# A minibinder for the DUF866-domain-containing protein of *Rozella allomycis*

Target sequence: MPFFDIFLKADYENITTLRLHKDTSLFLSCECQGCREISDSFMALNRNEQTSISGSRGTANLVFKCKSCKKECSVDLVSTFDVTDDNKPQQFAKLECRGCKPSELSLRDGFEAISEAGNTFDDIDLTEGEWYGYDEDAKVPLGITNVEIKINKC

Starting minibinder: MKPLKISDFKPEDQAEIRRRIESGEPFVLKARRKKDNRTLYIHYLPDGRLYLRSNGETAPLEN

In silico complex, binder last:
Amino acid sequence: MPFFDIFLKADYENITTLRLHKDTSLFLSCECQGCREISDSFMALNRNEQTSISGSRGTANLVFKCKSCKKECSVDLVSTFDVTDDNKPQQFAKLECRGCKPSELSLRDGFEAISEAGNTFDDIDLTEGEWYGYDEDAKVPLGITNVEIKINKC
Amino acid sequence: MKPLKISDFKPEDQAEIRRRIESGEPFVLKARRKKDNRTLYIHYLPDGRLYLRSNGETAPLEN
């Protein structure tokens, strides 16, 4: 079954760690392997969601049908990883896809970050590819900028 | 990018920017520009600097 590694690259200012909160959805578009149609909209992928797969006793985090050929597809968010490297692509997530492959990932809100001073910042929204904050303990500005995503087949 | 004024932001953001500056406490605040809804981040640092950041660019913020 095909696995896909998701890499994230970002520039950090006074940030050591970026992570996806455990309850936060990722948003992705997919290419159907049956007809190669790419979904026009992003679909929510949440590791806490279990949806039945037709004709099976199994579930997946996201189940959808291709609008063109009606092939049923599924996606699981297998794992996520802390992103600790400044200005270097680092693995952020692993997906398992059946009947499709991921085409594009859209980062939204619900990220967490840890500052150089060791403080946690929640509800980080990366929809626009950047976030800035302030660490009151260290009296310094914080930044996560130039956020880029890359999808690689394993 | 060009310097902006507080009056260039949406009314609700203008009010929050002024309130935060009046408090005297350093901050970073997300704000939206009126003319194009662009998101910018207002920085007020301990040394008294007041400036904007967006898309890796920096510019002064004028009161």
């Amino acid at each position: 079954m095909p696995f896909f590694d998701i890499f994230l690259k970002a520039d950090y200012e006074n940030i050591t760690t970026l992570r996806l909160h455990k309850d936060t959805s990722l948003f992705l578009s997919c290419e159907c392997q049956g007809c190669r149609e790419i979904s026009d909209s992003f679909m929510a992928l949440n590791r806490n969601e279990q949806t039945s797969i037709s004709g099976s006793r199994g579930t997946a985090n996201l189940v959808f049908k291709c609008k063109s050929c009606k092939k049923e597809c599924s996606v699981d968010l297998v794992s996520t990883f802390d992103v600790t490297d400044d200005n270097k692509p680092q693995q952020f997530a692993k997906l398992e896809c059946r009947g499709c492959k991921p085409s594009e990932l859209s980062l939204r809100d619900g990220f967490e970050a840890i500052s150089e001073a060791g403080n946690t910042f929640d509800d980080i929204d990366l929809t626009e590819g950047e976030w800035y904050g302030y660490d009151e303990d260290a009296k310094v500005p914080l930044g996560i900028t130039n956020v880029e995503i890359k999808i690689n087949k394993c | 990018m060009k310097p902006l004024k507080i009056s260039d932001f949406k009314p609700e953001d203008q009010a929050e920017i002024r309130r935060r500056i009046e408090s005297g406490e350093p901050f970073v605040l997300k704000a939206r520009r009126k003319k194009d809804n662009r998101t910018l981040y207002i920085h007020y640092l301990p040394d008294g600097r007041l400036y904007l950041r967006s898309n890796g660019e920096t510019a002064p913020l004028e009161n």

All structures and binding outcomes described here come from prediction, and none has been measured.

## The sheet and its flanking loops

The first variant changes the binder from P to I at position 26 and R to H at position 53. One would expect it to bind far more weakly than the starting design, which remains the working design. Loop residue P26 rests against target Y134, while R53, on the third strand, forms a salt bridge with target E13 and lies against target Y132. Histidine is shorter and mostly uncharged, so it may fail to replace that bridge, but the variant has no reliable placement to examine.

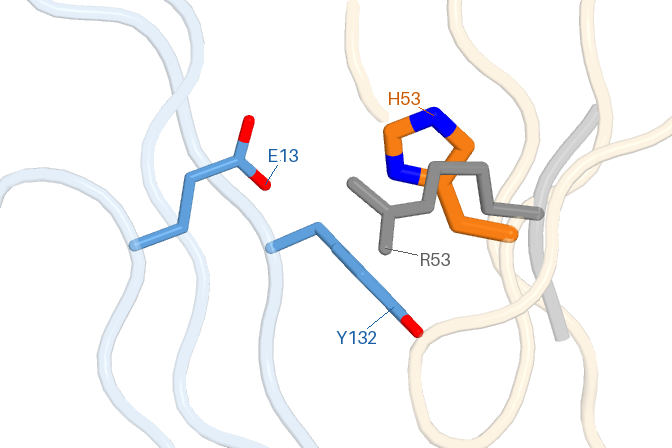
R to H at position 53 near target E13 and Y132, with the old side chain gray, the new one orange and target residues blue. Throughout, dashed lines are the polar contacts of just the one model drawn; the text counts only contacts that most of the models share.

Replacing L with M at position 45 and R with Q at position 53 is likely a major setback. L45, on the second strand, touches target Y134 and P141. Methionine keeps the nonpolar character but is more flexible, and glutamine has no charge to offer target E13. The modelled complex becomes uncertain, and either replacement could be responsible.

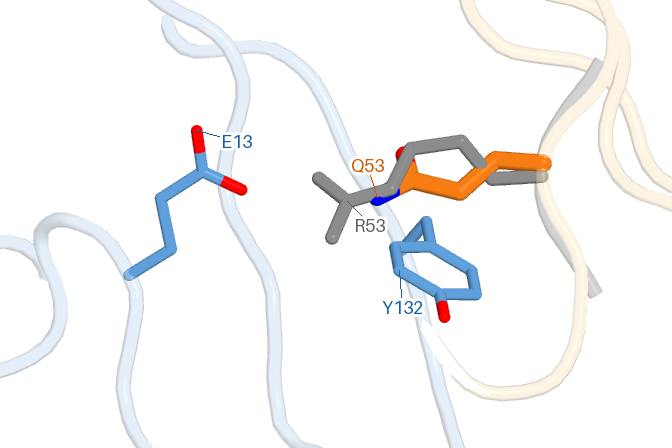
R to Q at position 53, with target E13 and Y132.

Given N to A at position 55, the variant is expected to equal the working design, which is retained. This loop residue hydrogen-bonds to target E130 through the backbone, both before and after, so the asparagine side chain appears dispensable.

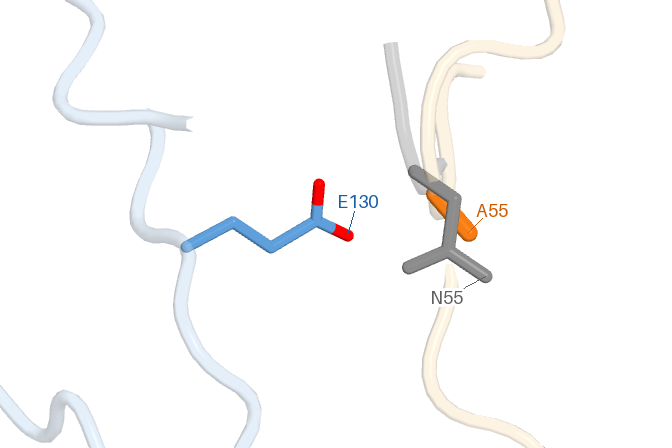
N to A at position 55, with target E130.

The variant with Y to L at position 41 and R to V at position 53 probably binds much less strongly. Both original side chains lie against target Y132, with Y41 reaching it from the second strand. The replacements remove an aromatic ring and a positive charge together, plausibly stripping that tyrosine of its partners, although no dependable complex emerges.

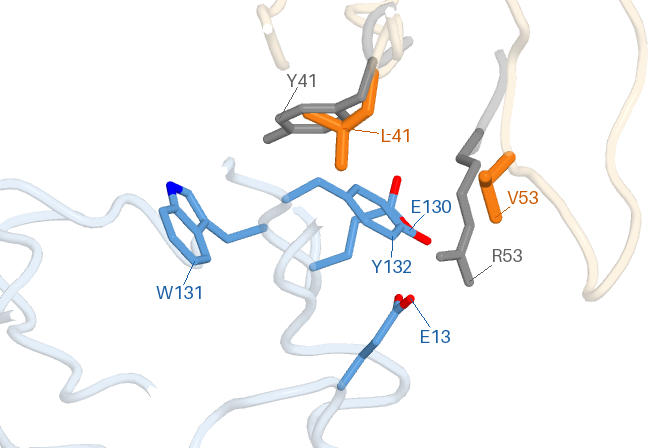
Y to L at position 41 and R to V at position 53, overlaid on the earlier pose, with target E13, E130, W131 and Y132.

## The helix behind the sheet

Built from the working design, the variant with I to L at position 21 is predicted to be the stronger binder, and it becomes the new working design. Neither residue keeps a steady contact with the target, so the interface does not explain the gain. Leucine generally suits a helix better than isoleucine and may help stabilize the fold.

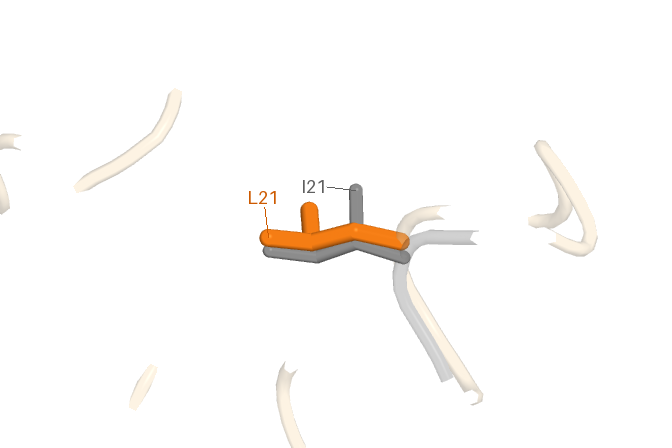
I to L at position 21, with no target residue close enough to draw.

## Around target residues 125 to 141

For H to Q at position 43 with N to V at position 55, the forecast is a steep drop in binding. H43, on the second strand, sets its ring against target Y132, and glutamine has no ring to offer. Valine can in principle preserve the backbone bond to target E130, but its branching may strain the loop. With no trustworthy pose, these possibilities cannot be separated.

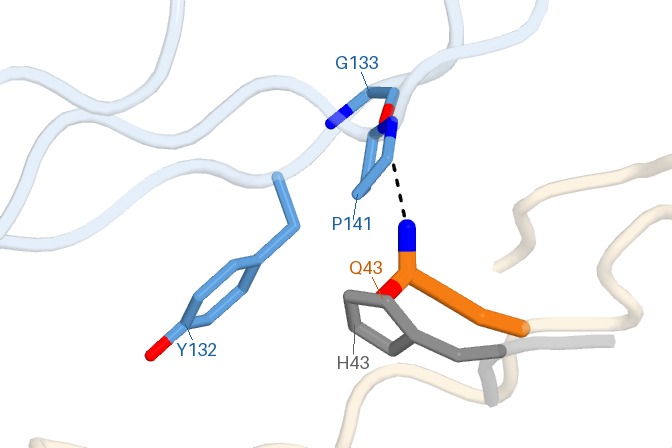
H to Q at position 43, with target Y132, G133 and P141.

One would expect V to T at position 28 to weaken binding greatly. From the first strand, valine spans target Y132, G133 and Y134, whereas threonine retains only G133. Binder L45 also loses target P141. New contacts from binder H43 to target G133, and from binder G56 to target Y132 by a backbone hydrogen bond, do not compensate. Since the two side chains are similar in shape, the likely problem is a hydroxyl in a place that favors a methyl group.

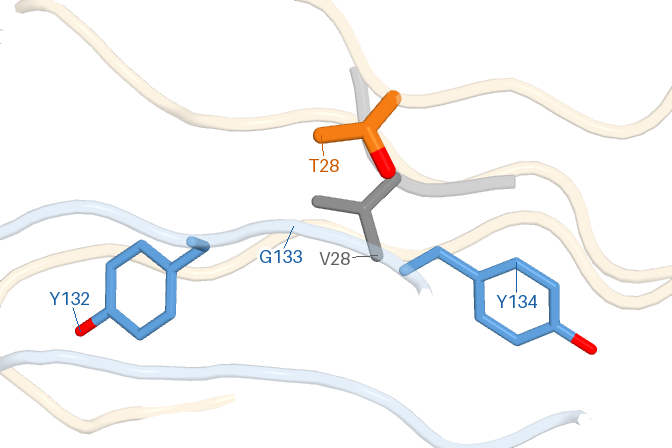
V to T at position 28, with target Y132, G133 and Y134.

Combining P to W at position 26, P to I at position 46 and R to M at position 53 is likely a severe setback. Both prolines sit in loops and touch target Y134, so their replacement alters backbone constraints as well as fit. Methionine approaches arginine's length but cannot form the salt bridge to target E13. The prediction settles on no clear arrangement, leaving each replacement's share unknown.

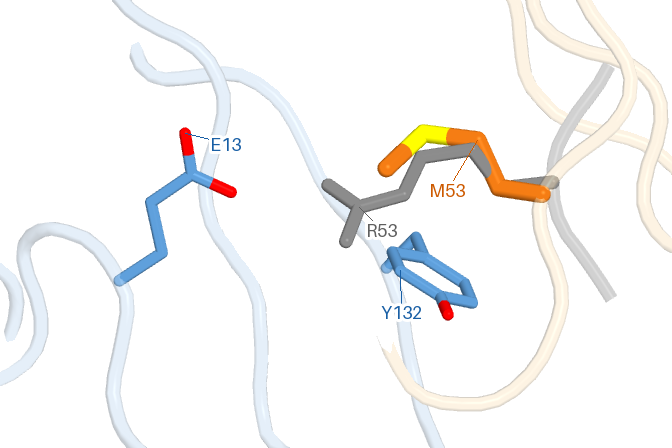
R to M at position 53, with target E13 and Y132.

Given N to G at position 55 and E to K at position 57, the variant is expected to fall short of the working design. Glycine keeps the backbone bond to target E130, and position 57, on the fourth strand, has no lasting target contact with either residue. The contacts do not explain the decline, but adding positive charge near an acidic target is evidently no guarantee of improvement.

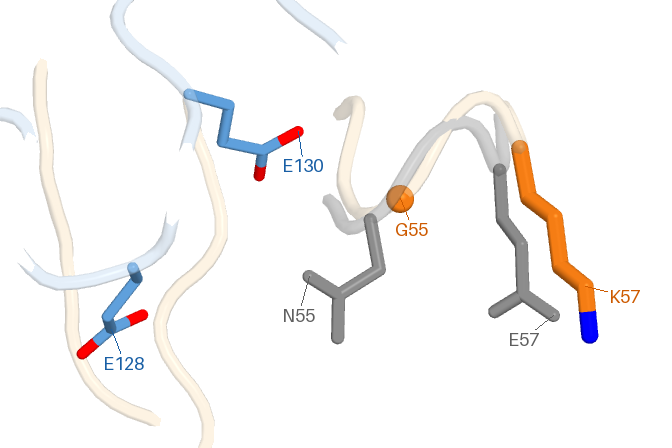
N to G at position 55 and E to K at position 57, with target E128 and E130.

The variant with K to R at position 30 probably binds about as strongly, and it is not carried forward. Lysine, on the first strand, forms a salt bridge with target D125, while arginine only grazes target E128. That bridge seems to contribute little, as is common for ion pairs exposed to water.

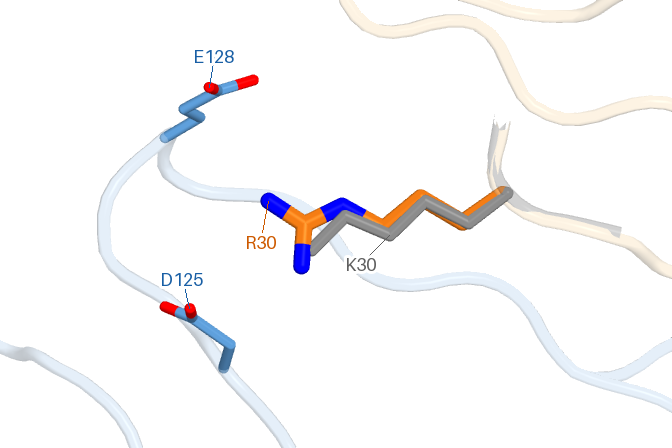
K to R at position 30, with target D125 and E128.

With L to V at position 45 and R to Y at position 53, the next variant is modelled as by far the weaker binder. Valine has less reach toward target Y134 and P141. Tyrosine might stack against target Y132 but offers E13 no countercharge. No convincing complex forms. Every variant lacking R53 has fared this way, though each also carries another replacement.

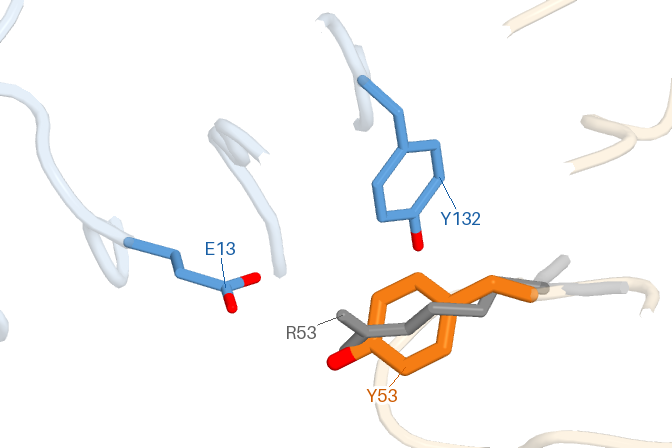
R to Y at position 53, with target E13 and Y132.

Predicted binding falls sharply with Y to I at position 41, N to D at position 55 and G to A at position 56. In the working design, Y41 meets target W131 and Y132, and loop residue G56 brushes target E130 and Y132. The variant cannot be placed reliably. Loss of the ring, a new negative charge beside E130 and a more restricted loop are all possible causes.

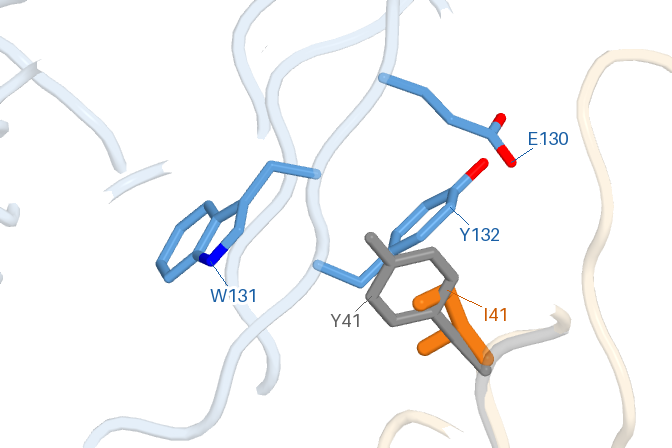
Y to I at position 41, overlaid on the earlier pose, with target E130, W131 and Y132.

One would expect T to V at position 39 with L to E at position 45 to bind much more weakly. On the second strand, T39 makes a glancing contact with target E128 that valine does not maintain. E45 loses leucine's contact with target Y134 and only skims P141. A carboxylate is a poor match for these ring surfaces, although the pair does not isolate its effect.

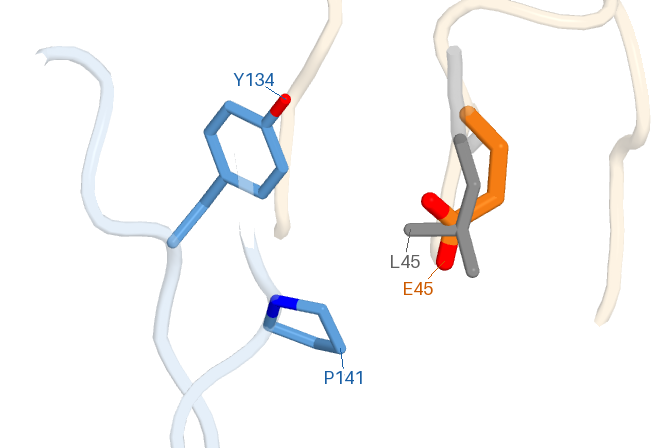
L to E at position 45, with target Y134 and P141.

## The second and third strands

Together, H to F at position 43, L to V at position 52 and N to G at position 55 are likely an improvement, and all three enter the working design. Phenylalanine keeps the contact with target Y132 and extends to P141, while binder R53 gains a hydrogen bond to Y132. Position 52, on the third strand, has no steady target contact before or after, and G55 preserves the backbone bond to target E130. The broader ring contact may help, but the gain belongs to the set.

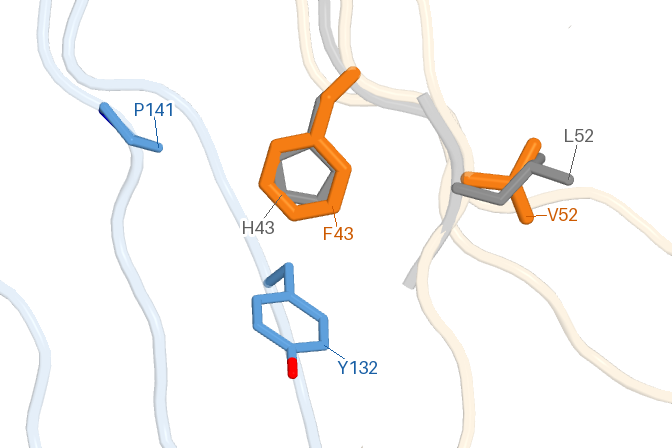
H to F at position 43 and L to V at position 52, with target Y132 and P141.

Given F to H at position 43 and Y to F at position 51, the variant is expected to surpass the working design, and it takes over that role. The restored histidine touches target Y132 but not P141, and binder R53 loses its new hydrogen bond, so neither extra contact appears essential. Third-strand position 51 makes no steady target contact with either ring, while binder R32 gains a salt bridge to target E128. A subtle adjustment of the sheet could underlie the gain, which cannot be assigned to one replacement.

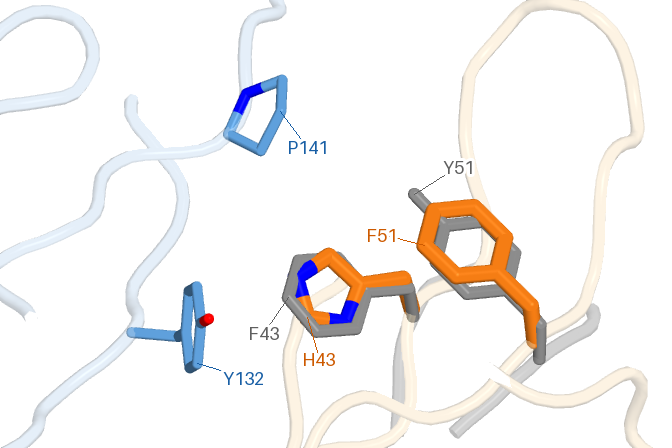
F to H at position 43 and Y to F at position 51, with target Y132 and P141.

## The first strand

The variant with V to L at position 28 and R to Q at position 32 probably binds far less strongly. Leucine keeps target Y132 and G133 but loses Y134, and glutamine gives up the bridge to target E128. The binder shifts, separating its P26, T39 and Y41 from target Y134, E128 and W131, respectively, while its G56 gains a backbone hydrogen bond to target Y132. Extra bulk at position 28, lost charge at position 32, or both may drive the movement.

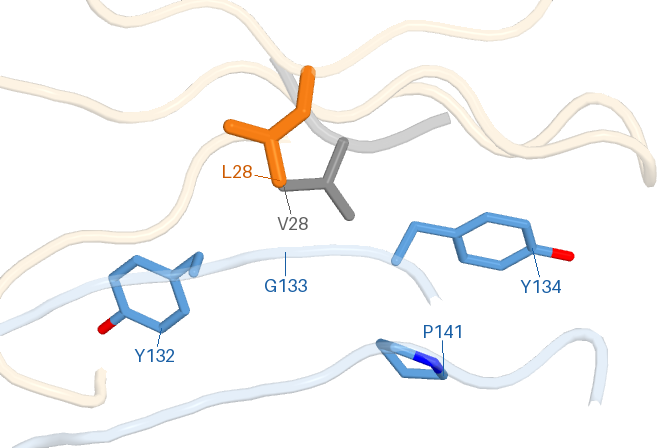
V to L at position 28, with target Y132, G133, Y134 and P141.

Carrying F to Y at position 27, V to R at position 28 and R to M at position 32, the next variant is predicted to be much the weaker binder. F27 has only marginal contact with target Y134. Arginine puts a long, charged group where valine fits over target G133, and methionine cannot pair with target E128. The placement is too uncertain to show which matters most.

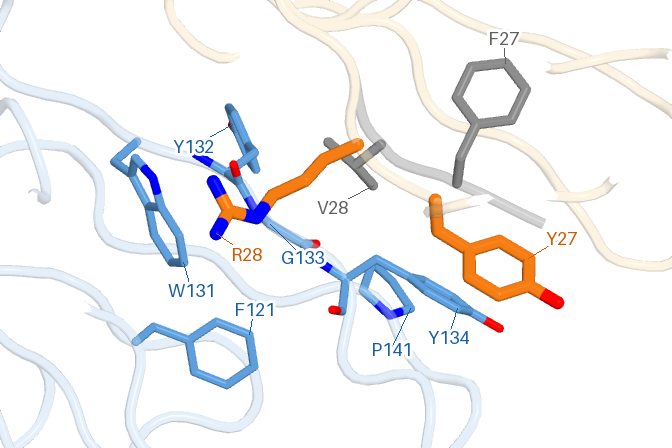
V to R at position 28 and F to Y at position 27, overlaid on the earlier pose, with target F121, W131, Y132, G133, Y134 and P141.

For V to Q at position 28 alone, the computed result is a large loss of binding. Valine's fit across target Y132, G133 and Y134 gives way to an unresolved complex. Glutamine is both longer and more polar. Read alongside threonine, leucine and arginine, it suggests that the shallow space above the target's glycine calls for a compact, nonpolar side chain.

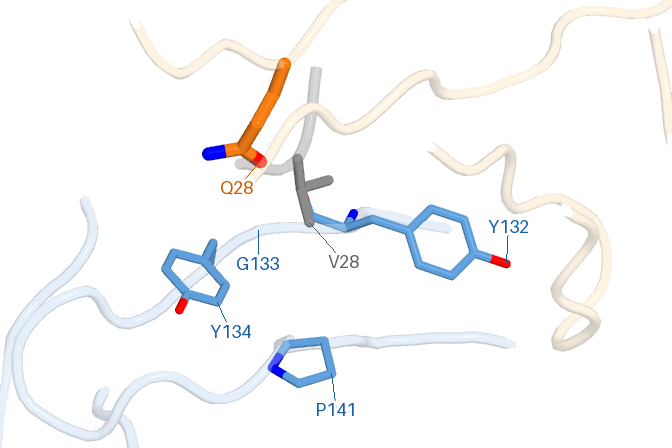
V to Q at position 28, with target Y132, G133, Y134 and P141.

## The loop beside target E130

One would expect G to N at position 55 to leave binding about as tight, and the working design keeps glycine. The backbone bond to target E130 persists, just as it does with alanine, again suggesting that these side chains add little to the interaction.

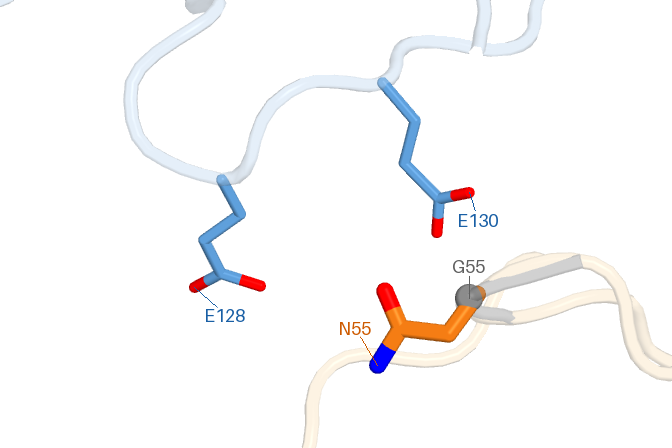
G to N at position 55, with target E128 and E130.

## The whole interface

The best design carries I to L at position 21, Y to F at position 51, L to V at position 52 and N to G at position 55. It is predicted to bind far better than the starting design, with a confidently modelled interface.

Final minibinder: MKPLKISDFKPEDQAEIRRRLESGEPFVLKARRKKDNRTLYIHYLPDGRLFVRSGGETAPLEN

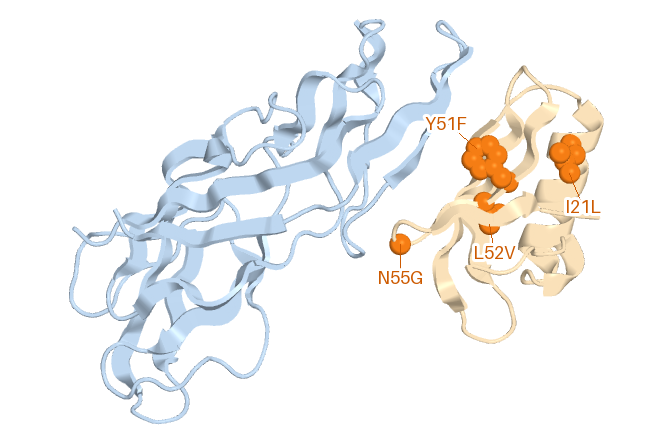
The final complex, with the target pale blue, the binder pale orange and side chains that differ from the start shown as orange spheres.

The predictions favor a binder sheet that covers target Y132, G133 and Y134. The clearest requirement is a small, nonpolar valine at binder position 28. Around it, the favored designs keep an aromatic Y41 against target W131 and Y132, a histidine or phenylalanine ring at position 43 against Y132, and nonpolar P26, L45 and P46 around Y134, with L45 also reaching P141.

Polar partners complete the modelled interface: binder R53 pairs with target E13, binder R32 and T39 engage target E128, and the backbone at binder position 55 bonds to target E130 with glycine, alanine or asparagine. The side-chain preferences at positions other than 28 and 55 rest on combined replacements and are less certain.

The predictions argue against polarity or bulk at position 28, an acid at position 45, and losing the ring at position 41 or the arginine at position 53. They favor preserving this contact surface while exploring conservative replacements at supporting positions such as 21, 51 and 52.